# Exploring a minibinder's interface with a streptococcal protein

The starting design is a helical minibinder of 66 residues that rests its second and third helices against a nucleotidyltransferase domain-containing protein from Streptococcus. All structures and outcomes described here are computed predictions, not laboratory measurements.

Target sequence: MVYAIEEIKDKIQPIAEKYKLPIVYLFGSYARNEADDESDIDIAVSVQDLDITGFELLDLEAEIKSSFSVPVDFLVVEDIELGKSPIAIQVKKNFEKEKVKLYETGSVRKRLLLS

Starting binder: PSPAERFEELIRRIERLEPSRLARYFIKELRKMFRGGDEEGRREVVELARDLLEEAEEEAEARRRQ

On binder helix 2, Arg21 forms a salt bridge with target Glu61, and Lys28 pairs with target Asp40 and Asp73. Between them, Leu22, Tyr25 and Phe26 cover a largely hydrophobic surface, while Leu30 meets target Ile87. From helix 3, Leu48, Asp51, Leu52 and Glu55 line the target's Ser85, Pro86 and Ile87.

Each variant edits the best binder so far, called the reference, and is compared with it. The starting design is the first reference.

## 1. L22R and K28Y

Q: What happens when helix 2 takes both L22R and K28Y?

A: The modelled interaction gets much weaker, and the binder cannot be placed reliably. In the reference, Leu22 lies against target Leu75, Asp79 and Ile80, and Lys28 pairs with the target's aspartates. Adding charge at the first site or removing it at the second could be responsible.

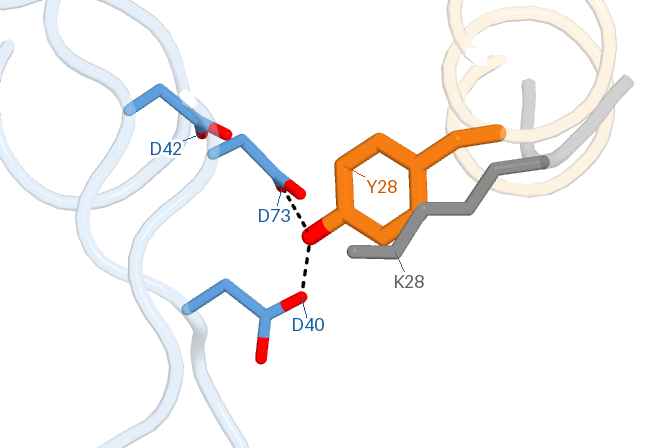
K28Y beside target Asp40, Asp42 and Asp73, with the old side chain gray, the new one orange and target residues blue. In every panel, a dashed line is a polar contact in that particular model; the description keeps to bonds found in a majority of the models.

## 2. R21E and D51T

Q: How does the binder fare with R21E and D51T?

A: The predicted interaction weakens. Glu21 loses the salt bridge to target Glu61 and only grazes Phe74 and Leu75, while Thr51 lets go of target Pro86. The binder shifts, bringing its Ile14 and Glu18 onto target Ile87. Charge reversal is a plausible cause, though neither edit is isolated.

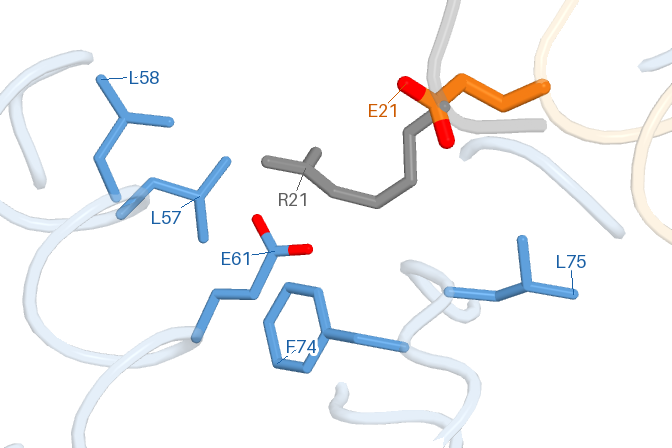
R21E with target Glu61, Phe74 and Leu75.

## 3. Y25F and K28R

Q: What do the conservative edits Y25F and K28R do?

A: They weaken the modelled interaction. Phe25 keeps the tyrosine's contacts, but Arg28 pairs only with target Asp73, dropping Asp40. Binder Glu29 also ends up near the like charge of Asp73. This suggests a poorer electrostatic fit, although the missing hydroxyl may matter too.

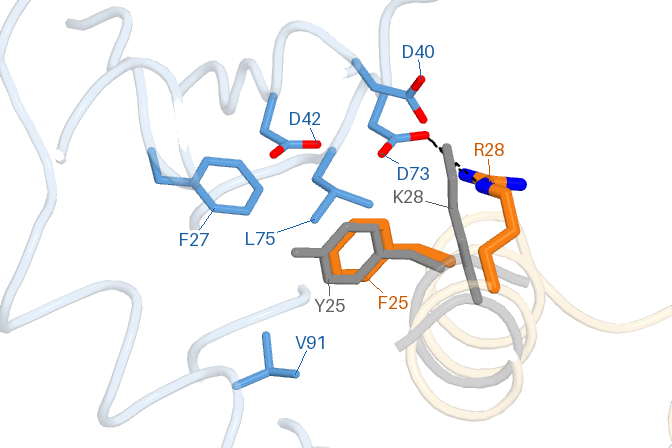
Y25F and K28R among target Phe27, Asp40, Asp73, Leu75 and Val91.

## 4. K28F and L48V

Q: What follows from pairing K28F with L48V?

A: A far weaker predicted interaction, with no dependable placement. Phenylalanine cannot reproduce the salt bridges of Lys28, and valine has less reach than Leu48, which touches target Pro86 in the reference. Either could contribute.

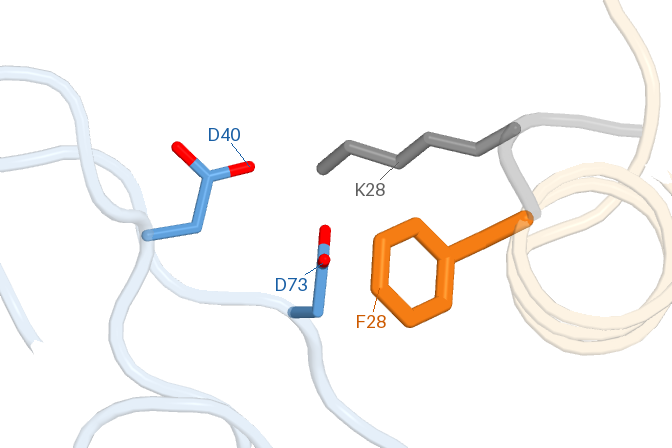
K28F beside target Asp40 and Asp73.

## 5. R21Q

Q: What does R21Q do by itself?

A: The modelled interaction gets weaker. Gln21 hydrogen bonds to the backbone of target Phe74, but gives up arginine's salt bridge to Glu61 and its packing against Phe74 and Leu75. This site appears to reward both length and positive charge.

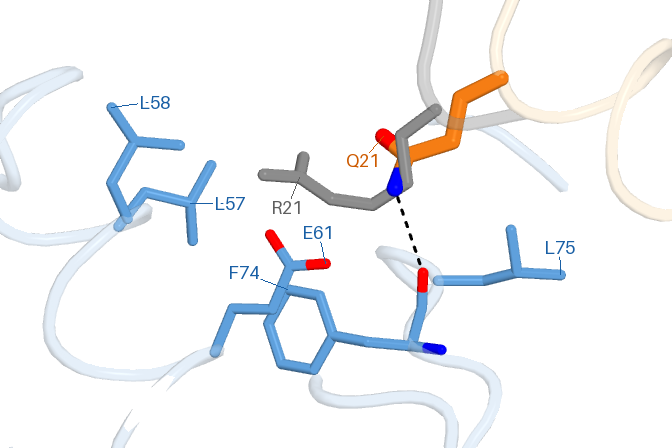
R21Q with target Leu57, Glu61, Phe74 and Leu75.

## 6. L52T

Q: How does L52T, on helix 3, affect the interface?

A: The computed interaction becomes much weaker. Leu52 sits against target Ile87, which the smaller, more polar threonine hardly reaches. Binder Leu22 also trades target Asp79 and Ile80 for Ala88 and Val91. The leucine at 52 probably helps seat the whole binder.

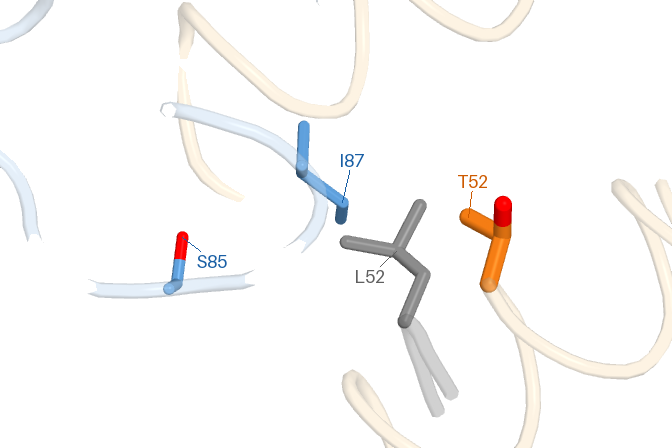
L52T beside target Ser85 and Ile87.

## 7. L30F

Q: What if L30F puts an aromatic ring near target Ile87?

A: The modelled interaction weakens sharply. Phe30 still meets Ile87, but other contacts disappear: binder Leu22 with target Asp79, binder Phe26 with target Ala88, and binder Asp51 with target Pro86. The ring may be too bulky to let its neighbours settle.

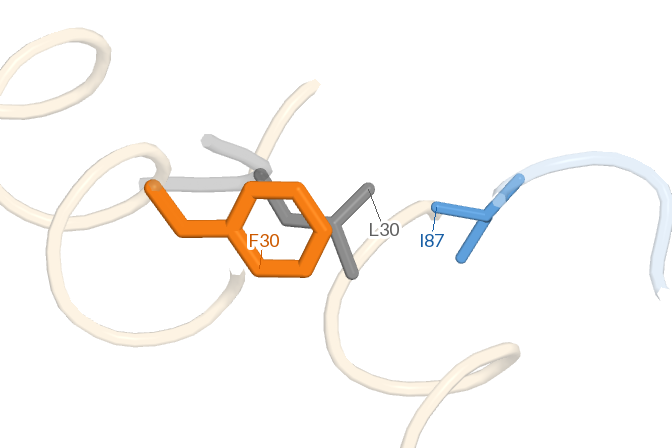
L30F next to target Ile87.

## 8. Y25H and D51M

Q: Where do Y25H and D51M lead?

A: To a much weaker predicted interaction. His25 hydrogen bonds to target Asp73 but loses Val91, while Met51 keeps the contact with target Pro86. Binder Leu22 leaves target Leu75, Asp79 and Ile80 for Val91. The smaller, more polar ring may disturb the packing, but its effect cannot be separated from the methionine's.

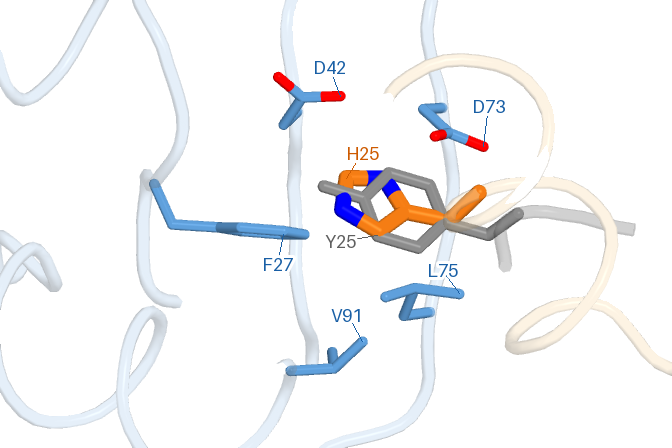
Y25H among target Phe27, Asp73, Leu75 and Val91.

## 9. M33S and E55A

Q: What is the effect of M33S together with E55A?

A: The modelled interaction is far weaker, and the binder's position becomes uncertain. In the reference, Met33 only brushes target Ile87 and Gln90, whereas Glu55 hydrogen bonds to target Ser85. Alanine's side chain cannot make that bond, which offers a possible explanation without ruling out M33S.

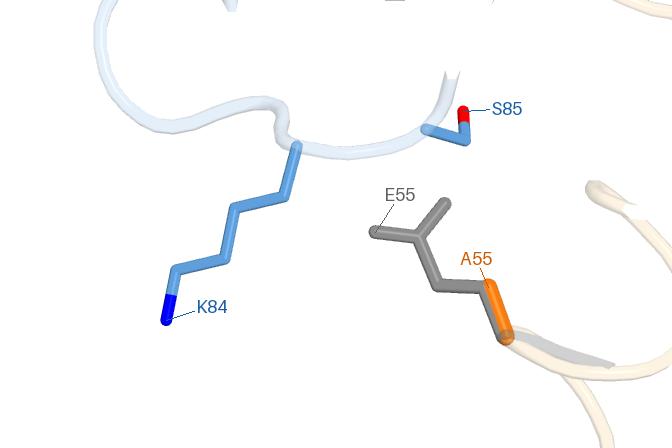
E55A near target Lys84 and Ser85, with the variant overlaid on the reference's pose.

## 10. Y25V and K28R

Q: How does K28R behave alongside Y25V?

A: The pair greatly weakens the computed interaction. Tyr25 touches target Phe27, Asp73, Leu75 and Val91, but valine reaches only Leu75. Arg28 again loses target Asp40, though it bonds to the backbone of Phe74. Binder Lys32 gains a salt bridge to target Asp42, but binder Glu29 approaches that same acid. The new bonds apparently cannot offset the losses.

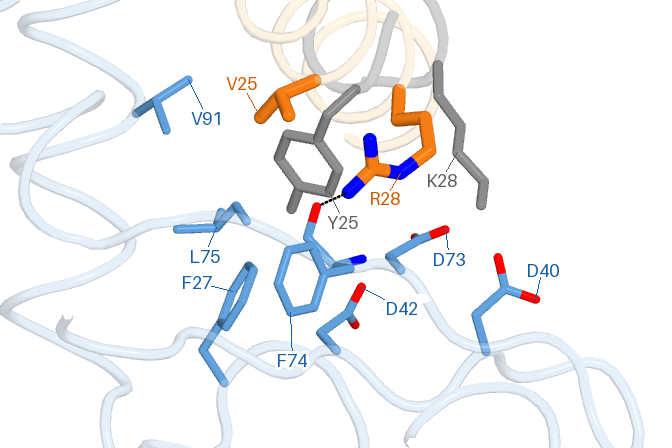
Y25V and K28R with target Phe27, Asp40, Asp42, Asp73, Phe74 and Leu75.

## 11. K28H and L30I

Q: What comes of combining K28H and L30I?

A: The modelled interaction gets much weaker. His28, likely neutral, replaces lysine's salt bridges with a hydrogen bond to target Asp40, and Ile30 scarcely reaches target Ile87. Binder Glu29 also sits close to target Asp73, so lost attraction may be compounded by repulsion.

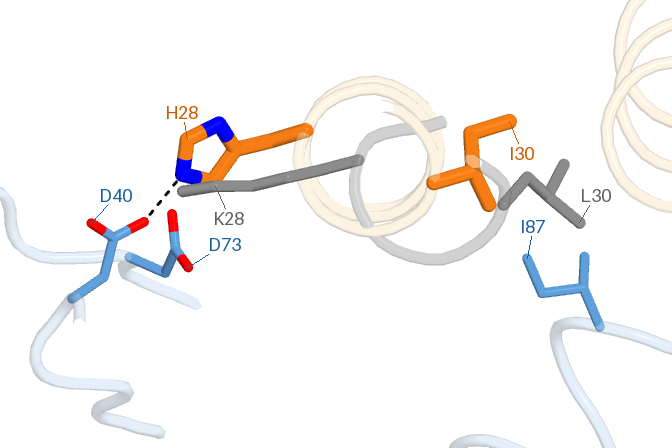
K28H and L30I with target Asp40, Asp73 and Ile87.

## 12. Y25N

Q: What does Y25N do as a lone edit?

A: It leaves the predicted interaction far weaker, with no trustworthy bound arrangement. Small, polar asparagine probably cannot replace the broad ring that spans target Phe27, Leu75 and Val91. That fits the histidine and valine variants too.

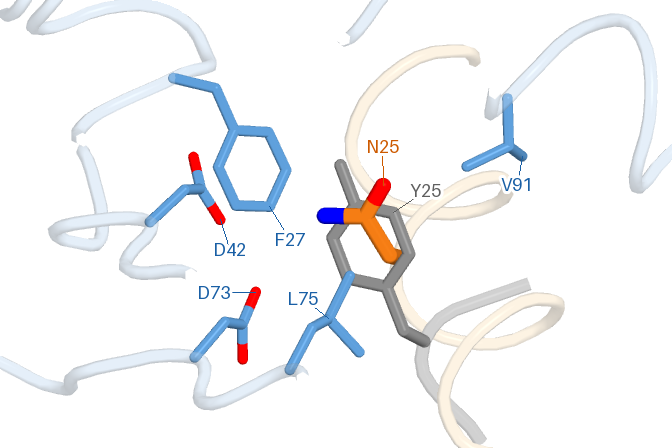
Y25N with target Phe27, Asp73, Leu75 and Val91.

## 13. E29I and A56V

Q: How does the design respond to E29I and A56V?

A: The modelled interaction gets stronger, and both edits pass into a new reference. Neither original residue holds a consistent target contact. Now Ile29 skims target Ile87, Val56 still has no lasting contact, and binder Glu55 gains a hydrogen bond to the backbone of target Ser85. Removing a negative charge near the target's aspartates may help, but neither edit can be credited alone.

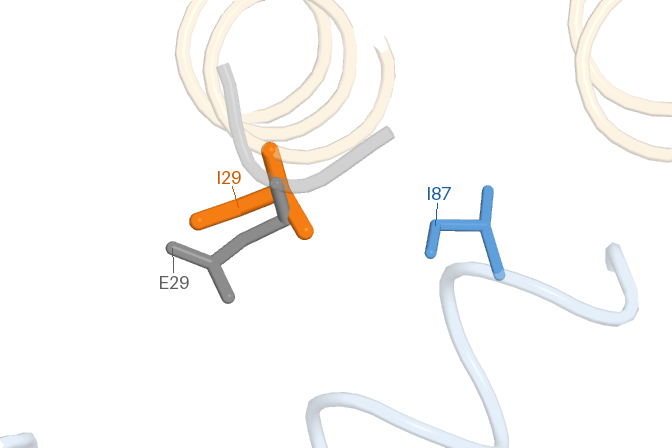
E29I near target Ile87.

## 14. F26N

Q: What happens when F26N puts a small polar residue on helix 2?

A: The predicted interaction strengthens, so F26N joins E29I and A56V in the reference. Phe26 touches target Ile87, Ala88 and Val91, whereas Asn26 keeps only Ile87. Binder Arg21 and Leu22 both lose target Leu75, and Leu22 also loses target Asp79. These contact changes do not explain the gain.

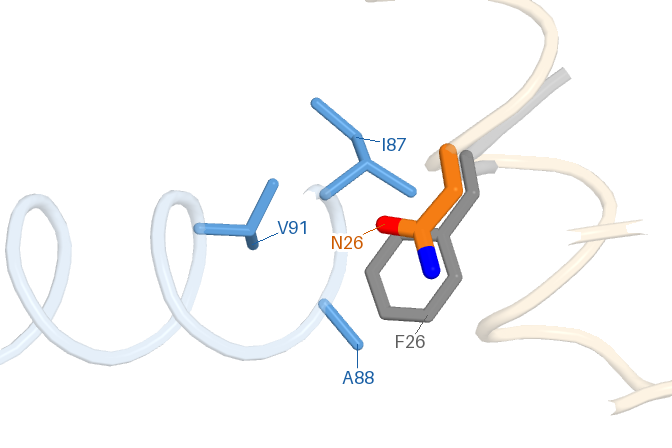
F26N beside target Ile87, Ala88 and Val91.

## 15. L30I

Q: What does L30I do on its own?

A: The modelled interaction is essentially unchanged, and the reference keeps Leu30. Isoleucine meets target Ile87 as leucine does, so a similar size seems acceptable. This points toward K28H as the problem in variant 11, although the reference has since changed.

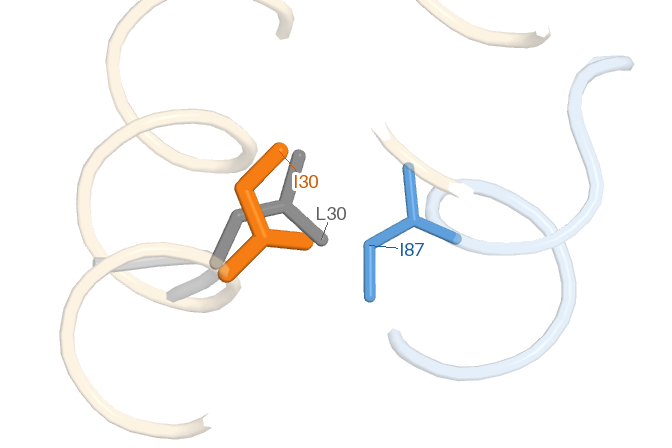
L30I next to target Ile87.

## 16. L30W and L48D

Q: How do L30W and L48D play out together?

A: The computed interaction gets much weaker, and no reliable placement emerges. The reference's leucines lie against target Ile87 and Pro86, respectively. Tryptophan may crowd the first site, as phenylalanine seems to, while aspartate brings charge to a nonpolar contact at the second.

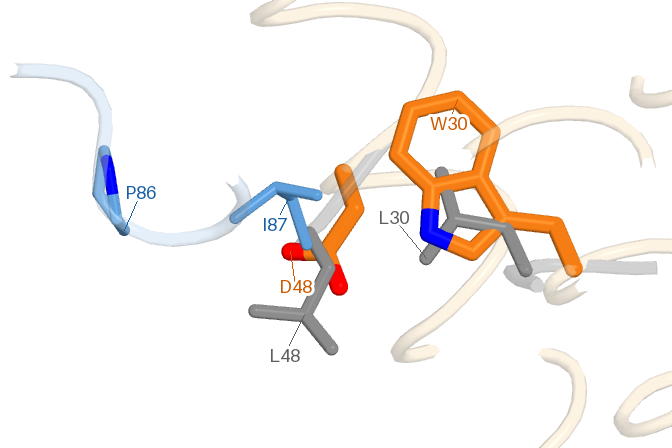
L48D and L30W with target Pro86 and Ile87.

## 17. R21K and K28Q

Q: What results from R21K plus K28Q?

A: A far weaker modelled interaction. Lys21 preserves the salt bridge to target Glu61 but lacks arginine's packing against Leu57 and Phe74. Gln28 offers target Asp73 a hydrogen bond in place of lysine's salt bridges. Both losses plausibly contribute.

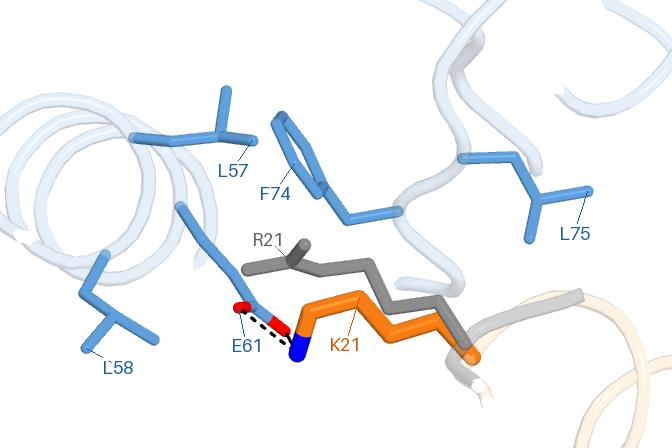
R21K with target Leu57, Glu61 and Phe74.

## 18. P3V

Q: What is the effect of P3V, on helix 1?

A: The predicted interaction stays about the same, and the edit is not kept. Neither proline nor valine engages the target steadily here, which is consistent with the outcome.

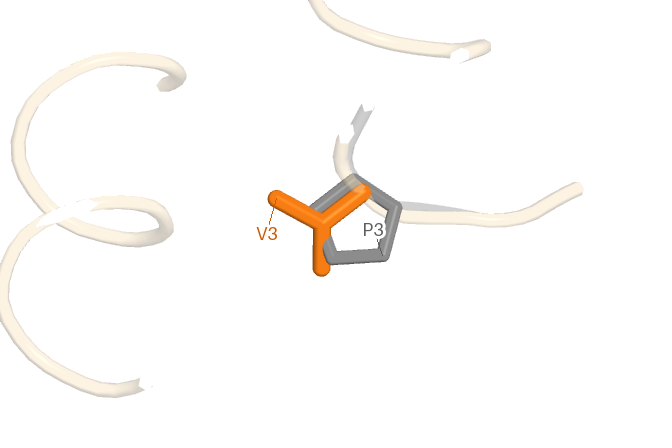
P3V, with no target residue near enough to draw.

## 19. K28Y

Q: How does K28Y fare without a second edit?

A: The modelled interaction becomes much weaker. Tyr28 hydrogen bonds to target Asp40, but the salt bridges to Asp40 and Asp73 are gone. With the edit isolated, this is the clearest sign that a neutral hydrogen bond donor cannot stand in for lysine here.

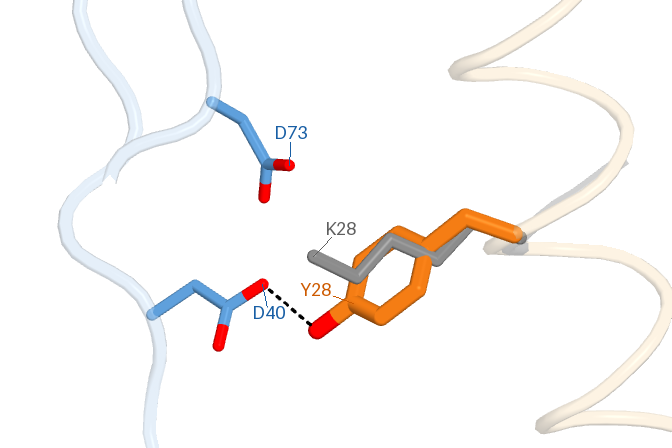
K28Y beside target Asp40 and Asp73.

## What this target wants from a binder

The best design is variant 14, which carries F26N, E29I and A56V. Its modelled interaction is much stronger than the starting design's, and its interface is predicted with confidence.

Final binder: PSPAERFEELIRRIERLEPSRLARYNIKILRKMFRGGDEEGRREVVELARDLLEEVEEEAEARRRQ

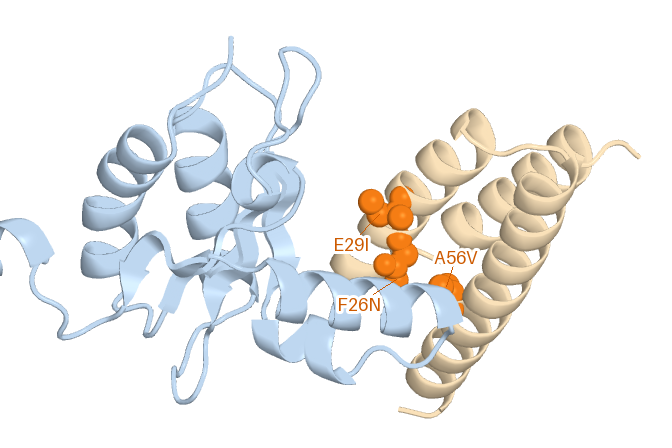
The final complex, with the target pale blue, the binder pale orange and side chains that differ from the start as orange spheres.

The predictions favor positive charges flanking an aromatic ring on binder helix 2. Arg21 pairs with target Glu61 while lying against Leu57 and Phe74. Lys28 bridges target Asp40 and Asp73, and every variant that replaces it, even with arginine, has a weaker predicted interaction, though most carry a second edit. Between them, Tyr25 covers target Phe27, Asp73, Leu75 and Val91, and Leu22 meets target Ile80.

Around target Pro86 and Ile87, the predictions favor medium-sized aliphatic side chains: leucine at binder positions 48 and 52, and leucine or isoleucine at 30. Binder Asp51 also touches Pro86, while Glu55 hydrogen bonds to target Ser85 and the backbone of Lys84 and Ser85. Asparagine is preferred to phenylalanine at binder position 26 despite making less contact, and Ile29 and Val56 are favored as a pair.

In the binder, the predictions argue against removing the positive charge at 21 or 28, shrinking the side chain at 25, putting a large ring at 30, or placing a small polar residue at 52.